The target is a DUF4325 domain-containing protein from Fodinibius.

Target sequence: MSIFDKHINLRKEFDVSALNNRATAKKLVKRITSSWVNTVVLDFSDIEFASRSFLDELNSHLPHIDKEVKKTNMNASVKEMDELVQQPKDQFDSTFTKTESELLTF

Starting nanobody, numbered sequentially along its chain: QVQLVESGGGLVQAGGSLRLSCAASGAISSLNAMTWFRQAPGKEREFVAAVATSSSSTTYLPSVKGRFTISRDNAKNTVYLQMSSLKPEDTAVYYCGGITSVNPGDISDVDYWGQGTQVTVSS

All structures and binding outcomes here are a model's predictions, and none has been measured in an assay.

Step 1 makes three replacements in the nanobody: A to L at position 33 in CDR1, and P to Y at position 104 and G to L at position 105 in CDR3. Versus the starting design, the variant is probably the stronger binder, and it becomes the incumbent. L33 reaches the target's W36 as well as F4. Y104 stops packing on target F4 and W36, but stays against I3 and hydrogen bonds to its backbone, while its own backbone bonds to W36. L105 keeps glycine's backbone bond to target W36, drops the one to S35, and sets a side chain against F4, K6 and V37. The added hydrophobic contact plausibly helps, though this step cannot apportion the credit.

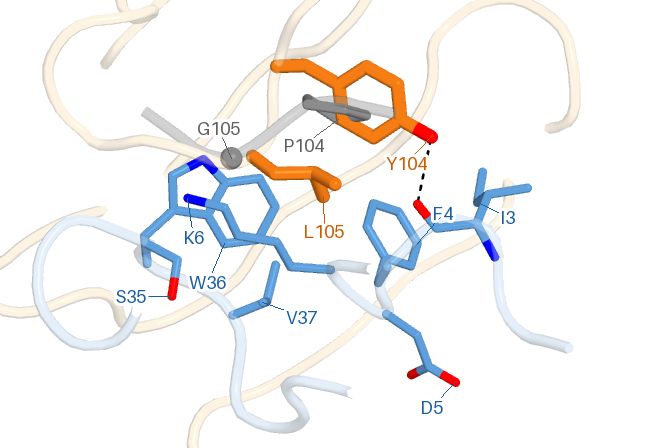
G to L at position 105 and P to Y at position 104, with old side chains in gray, new ones in orange, and target residues including I3, F4 and W36 in blue. Throughout, dashed lines are the polar contacts of just the one model drawn; the text goes by what most predictions agree on, which may be fewer bonds.

Step 2 combines T to M at position 59 in CDR2, Y to F at position 104 and L to V at position 105. Engagement with the target likely fades sharply. The model finds no reliable pose, so the new contacts are unknown. In the incumbent, T59 rests on target F4 and W36. Disturbing that fit, removing the tyrosine hydroxyl or shortening L105 could each contribute.

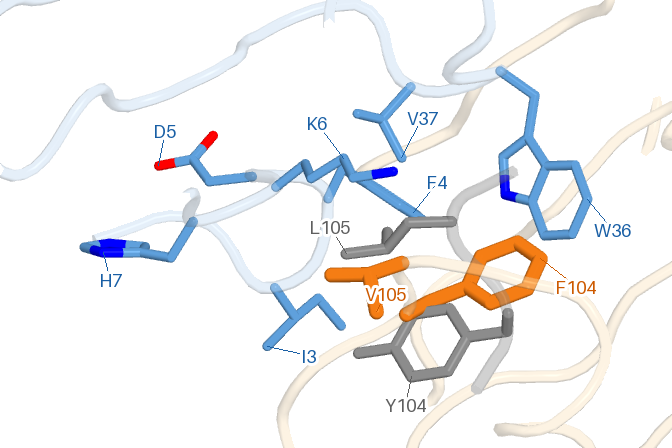
L to V at position 105 and Y to F at position 104, near target I3, F4, K6 and W36.

Step 3 is V to I at position 110 in CDR3. The variant is predicted to be a better binder than the incumbent, and takes its place. Neither residue holds a steady contact with the target, so the contacts do not explain the gain. The extra methyl group may improve packing within the nanobody.

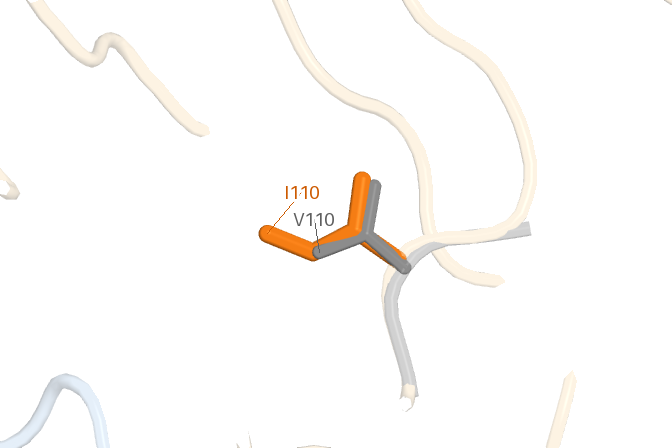
V to I at position 110, with no target residue near enough to draw.

Step 4 tries S to Y at position 57 in CDR2. The swap is expected to leave the nanobody a much weaker binder. S57 lies against target I3 and F4, whereas the tyrosine variant cannot be placed with confidence. An aromatic ring may be too bulky for this spot.

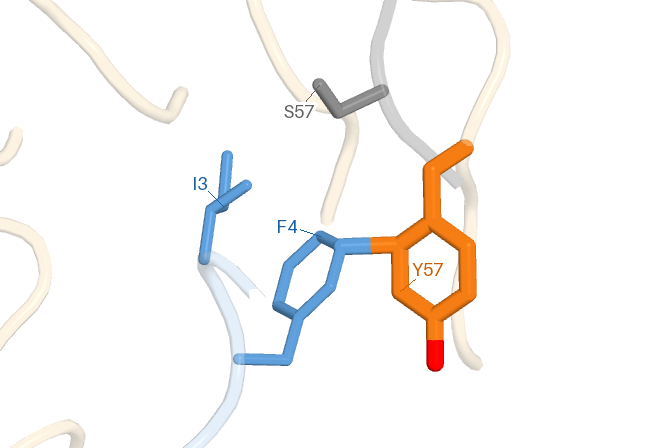
S to Y at position 57, beside target I3 and F4.

If we introduce Y to R at position 104 in step 5, what we expect to see is looser binding. Tyrosine's contacts with target I3 and its backbone bond to W36 disappear. R104 makes a backbone hydrogen bond to target K6, but brings its positive charge close to target R31. Repulsion and the lost contacts seem to outweigh new packing of binder I99 and L105 on W36.

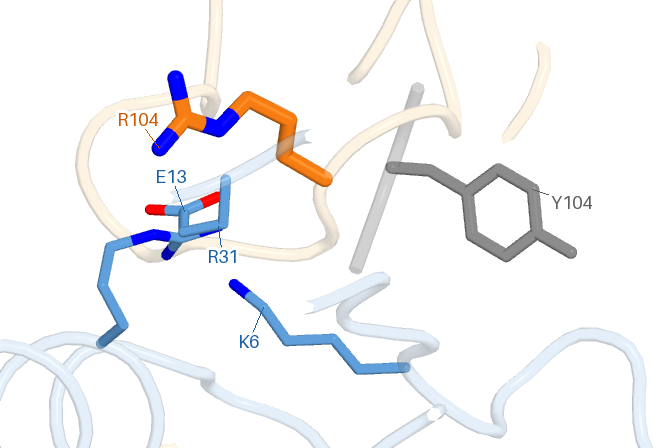
Y to R at position 104, with the old binder overlaid on the new pose, near target K6, E13 and R31.

Step 6 brings together T to L at position 59, L to I at position 105 and, also in CDR3, I to W at position 107. Versus the incumbent, this is probably a far weaker binder. No trustworthy complex emerges. All three original residues touch target W36, and I107 also pairs its backbone with that of target S34. A large indole or altered branching could crowd this region, but the effects cannot be separated.

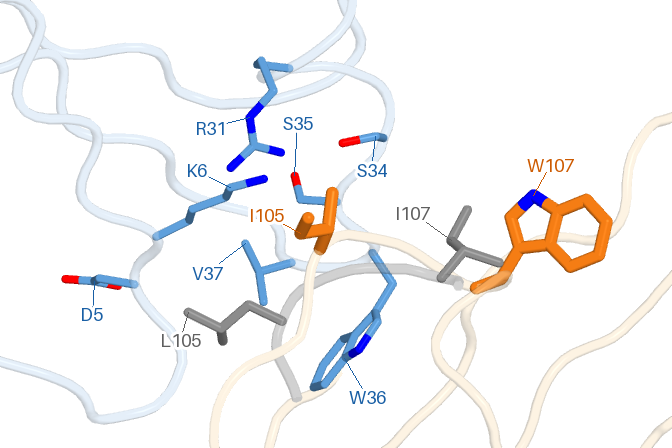
L to I at position 105 and I to W at position 107, overlaid on the earlier pose, near target K6, S34 and W36.

Step 7 is L to G at position 105, restoring the starting residue. Engagement likely falls steeply. Glycine has no side chain to cover target F4, K6 and V37, and the model no longer settles on a pose. Made alone, this replacement suggests that the leucine from step 1 matters to the incumbent, through packing and perhaps by stiffening the loop.

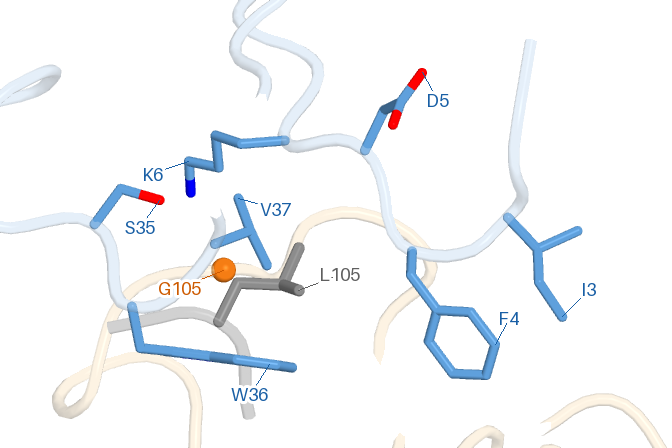
L to G at position 105, beside target F4, K6, W36 and V37.

Step 8 is I to L at position 107. The variant is modelled as about as good a binder as the incumbent, which keeps I107. Leucine preserves the backbone hydrogen bond with target S34 but gives up packing on W36, so that side-chain contact appears dispensable.

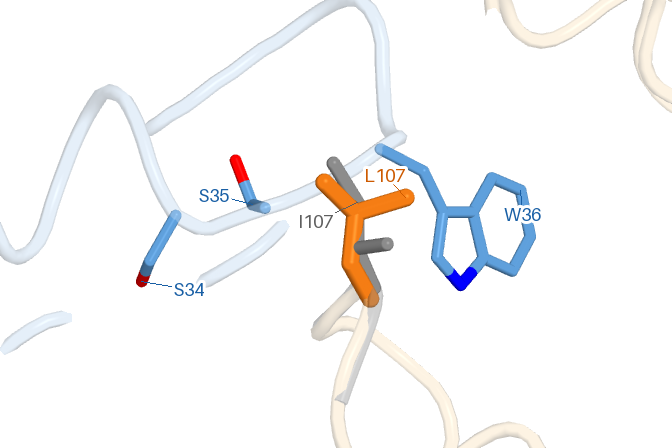
I to L at position 107, beside target S34, S35 and W36.

Step 9 pairs I to A at position 99 with S to G at position 101, both in CDR3. These swaps are expected to leave the nanobody a much stronger binder, and both carry forward into the new incumbent. I99 only grazes target W36, and A99, S101 and G101 have no lasting target contact. Elsewhere, binder A52 gains packing on target F4 and binder L105 on target W36, while L33 loses F4 and Y104 loses I3. The smaller residues may let the loop settle more favorably, but the contacts do not clearly explain so large a gain, and neither replacement is tested alone.

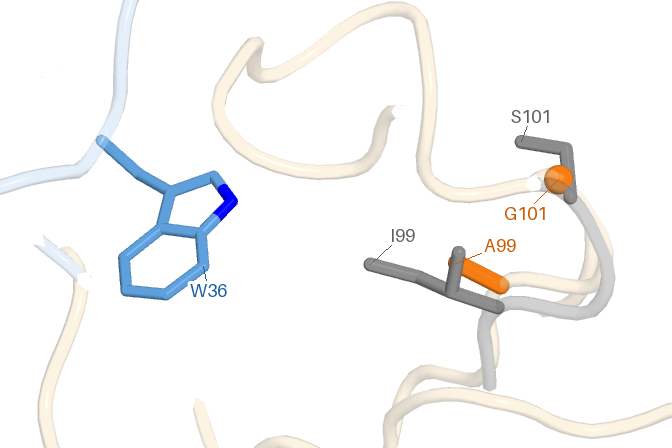
I to A at position 99 and S to G at position 101, with target W36.

If we introduce S to F at position 55 in CDR2 and D to Y at position 106 in CDR3, as step 10 does, the prediction is much looser binding. S55 just brushes target I3, and F55 finds no steady partner. D106 forms salt bridges with target K6 and R31, which tyrosine exchanges for packing on K6, S34 and S35. The backbone bond between binder I107 and target S34 also goes. Losing the charge pairing is a plausible cause, though F55 may share the cost.

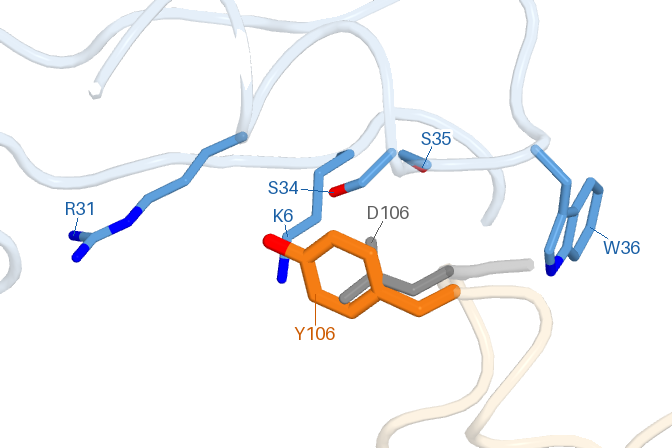
D to Y at position 106, near target K6, R31, S34 and S35.

Step 11 makes S to Q at position 57 and L to P at position 105. Against the incumbent, the variant is probably the weaker binder by a wide margin. Q57 keeps target I3 but loses F4. Proline retains the backbone bonds to target W36, yet packs only on K6, where leucine also covers F4, W36 and V37. Binder I107 again loses its bond to target S34. Thinner hydrophobic packing, particularly on F4, may account for the drop.

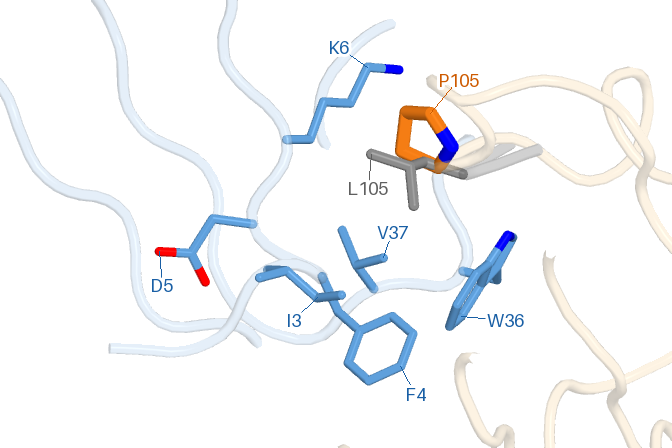
L to P at position 105, beside target F4, K6, W36 and V37.

Step 12 combines S to R at position 57, L to F at position 105 and D to L at position 106. Engagement likely weakens greatly. R57 touches target I3 but no longer F4. F105 keeps most of leucine's partners, losing packing and a hydrogen bond to target W36. L106 lies on target S34 and S35 and cannot form the salt bridges to K6 and R31. As in step 10, neutral packing looks a poor substitute for the acid, although the other replacements cloud that reading.

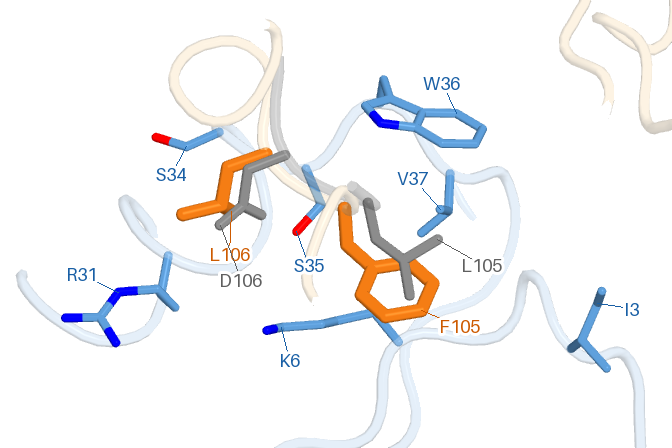
L to F at position 105 and D to L at position 106, near target K6, R31, S34 and W36.

Step 13 is L to F at position 33. The variant is predicted to be a far worse binder than the incumbent. L33 sits against target W36, and with phenylalanine the pose becomes uncertain. Both side chains are hydrophobic, which points to the ring's size or shape as the difficulty.

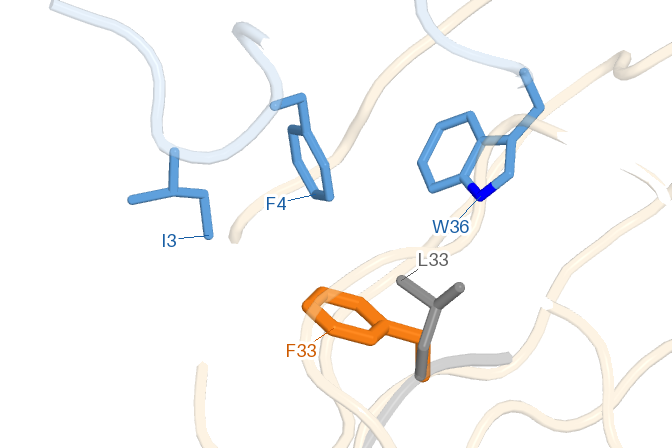
L to F at position 33, overlaid on the earlier pose, with target I3, F4 and W36.

Step 14 joins L to F at position 33 with D to Y at position 106 and I to L at position 107. Swapping these in is expected to leave a much weaker binder. There is no dependable pose to inspect. L107 is tolerated alone, whereas F33 alone produces a large drop, and removing the charge that pairs with target K6 and R31 may add to it.

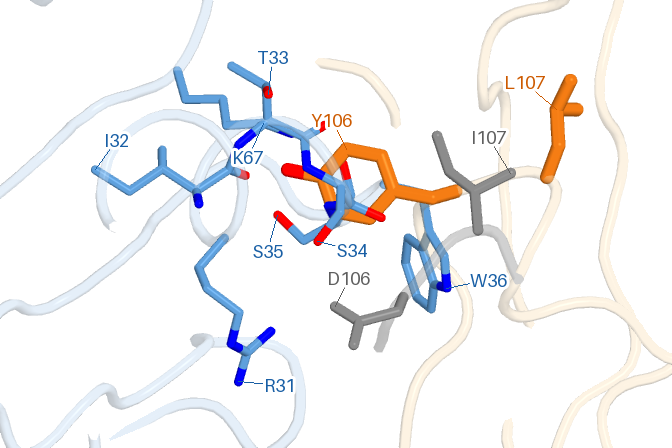
D to Y at position 106 and I to L at position 107, overlaid on the earlier pose, near target R31, S34 and W36.

If we introduce L to H at position 33 in step 15, we expect far looser binding. The model cannot confidently position this variant. Histidine puts a flat, polar ring where leucine meets target W36. Taken with the phenylalanine result, this suggests that rings fit poorly here.

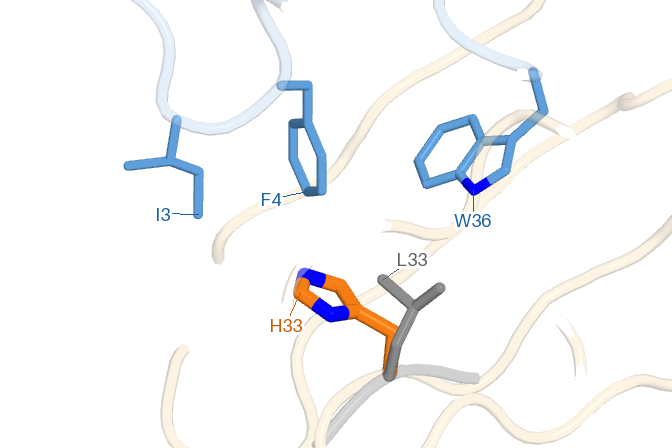
L to H at position 33, overlaid on the earlier pose, with target I3, F4 and W36.

Step 16 is I to V at position 107. Versus the incumbent, the variant is probably about an equally good binder, and I107 stays. Valine loses packing on target S34 but keeps the backbone bond to it and the contact with W36. As with leucine, the exact aliphatic shape seems to matter little.

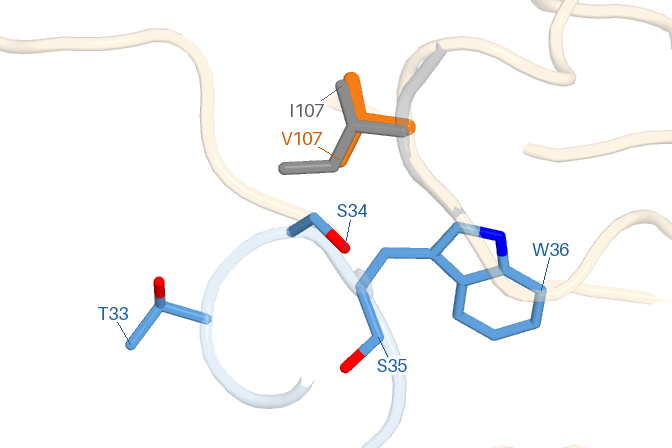
I to V at position 107, beside target T33, S34, S35 and W36.

Step 17 is I to G at position 107. Engagement with the target likely fades severely. Glycine holds neither the backbone bond to target S34 nor the packing on S34 and W36, and the pose shifts. Target W36 leaves binder L33, F37 and A50 and meets binder P62 instead. Since leucine and valine both preserve the S34 bond, an aliphatic side chain may be what holds this stretch of backbone in place.

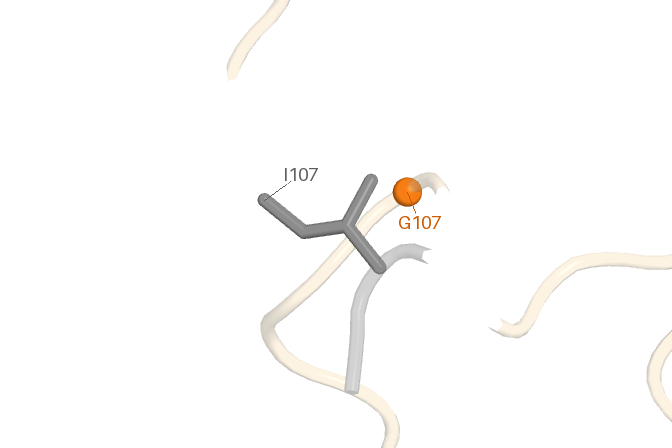
I to G at position 107, with the old binder overlaid on the new pose and no target residue near enough to draw.

Step 18 pairs L to M at position 33 with A to P at position 50 in CDR2. The variant is computed to be a much worse binder than the incumbent. Both original residues press on target W36, and no convincing pose remains. Methionine is longer and more flexible than leucine, and proline can disrupt a β-strand, so either might deform the site that receives the tryptophan.

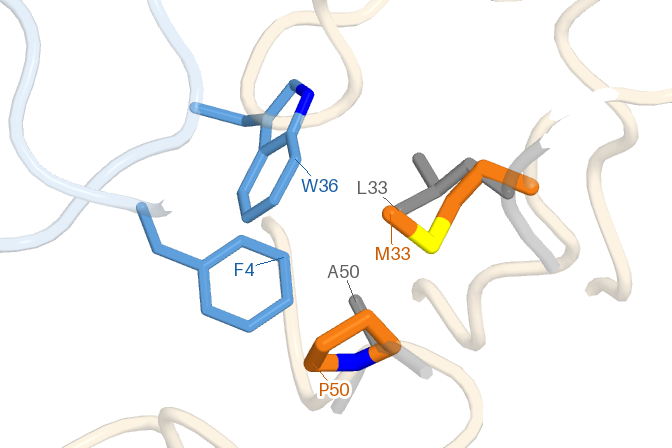
L to M at position 33 and A to P at position 50, overlaid on the earlier pose, with target F4 and W36.

Step 19 is I to S at position 110. This swap is predicted to leave the nanobody a far weaker binder. I110 makes only glancing contact with target W36, too little to explain why serine leaves the pose unresolved. Isoleucine ranks above valine in step 3 and far above serine here, which fits a role for hydrophobic bulk in supporting CDR3.

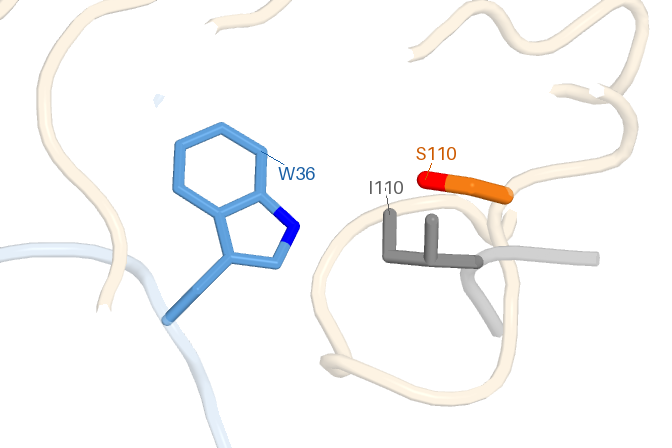
I to S at position 110, with target W36.

The best design overall is the incumbent from step 9, predicted to bind far better than the start and modelled with a confident interface. It carries L33, Y104 and L105 from step 1, I110 from step 3, and A99 and G101 from step 9.

Final sequence: QVQLVESGGGLVQAGGSLRLSCAASGAISSLNLMTWFRQAPGKEREFVAAVATSSSSTTYLPSVKGRFTISRDNAKNTVYLQMSSLKPEDTAVYYCGGATGVNYLDISDIDYWGQGTQVTVSS

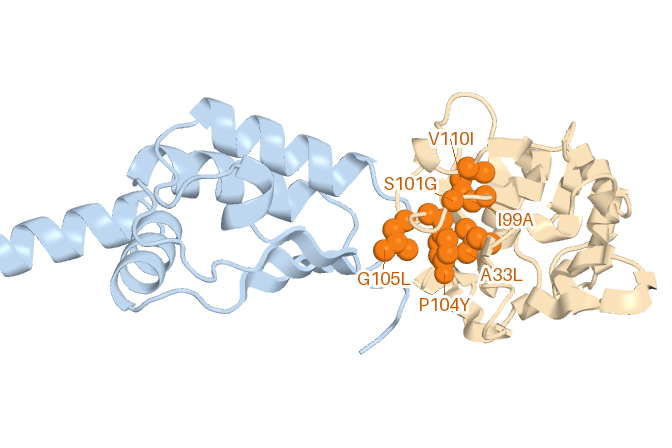
The whole final complex, with the target in pale blue, the binder in pale orange and side chains that differ from the start as orange spheres.

The predictions favor a binder that surrounds the target's W36 with hydrophobic side chains and also covers its F4. Binder L33, A50 and the framework residues F37 and F47 meet W36. Binder A52, S57 and Y104 meet F4, and T59 and L105 touch both. At the edge, binder Y60 and P62 contact target N38.

In CDR3, the favored pattern is tyrosine at 104, leucine at 105, aspartate at 106 facing target K6 and R31, and isoleucine, leucine or valine at 107, with the loop's backbone bonded to target S34 and W36. Behind these contacts, the predictions prefer isoleucine at 110 and the small pair A99 and G101.

They disfavor rings at 33, tyrosine in place of the small serine at 57, arginine at 104, glycine at 105 or 107, and serine at 110. Removing the charge at 106, replacing T59, or putting proline at 50 or 105 also looks unfavorable, though each is seen only alongside other replacements.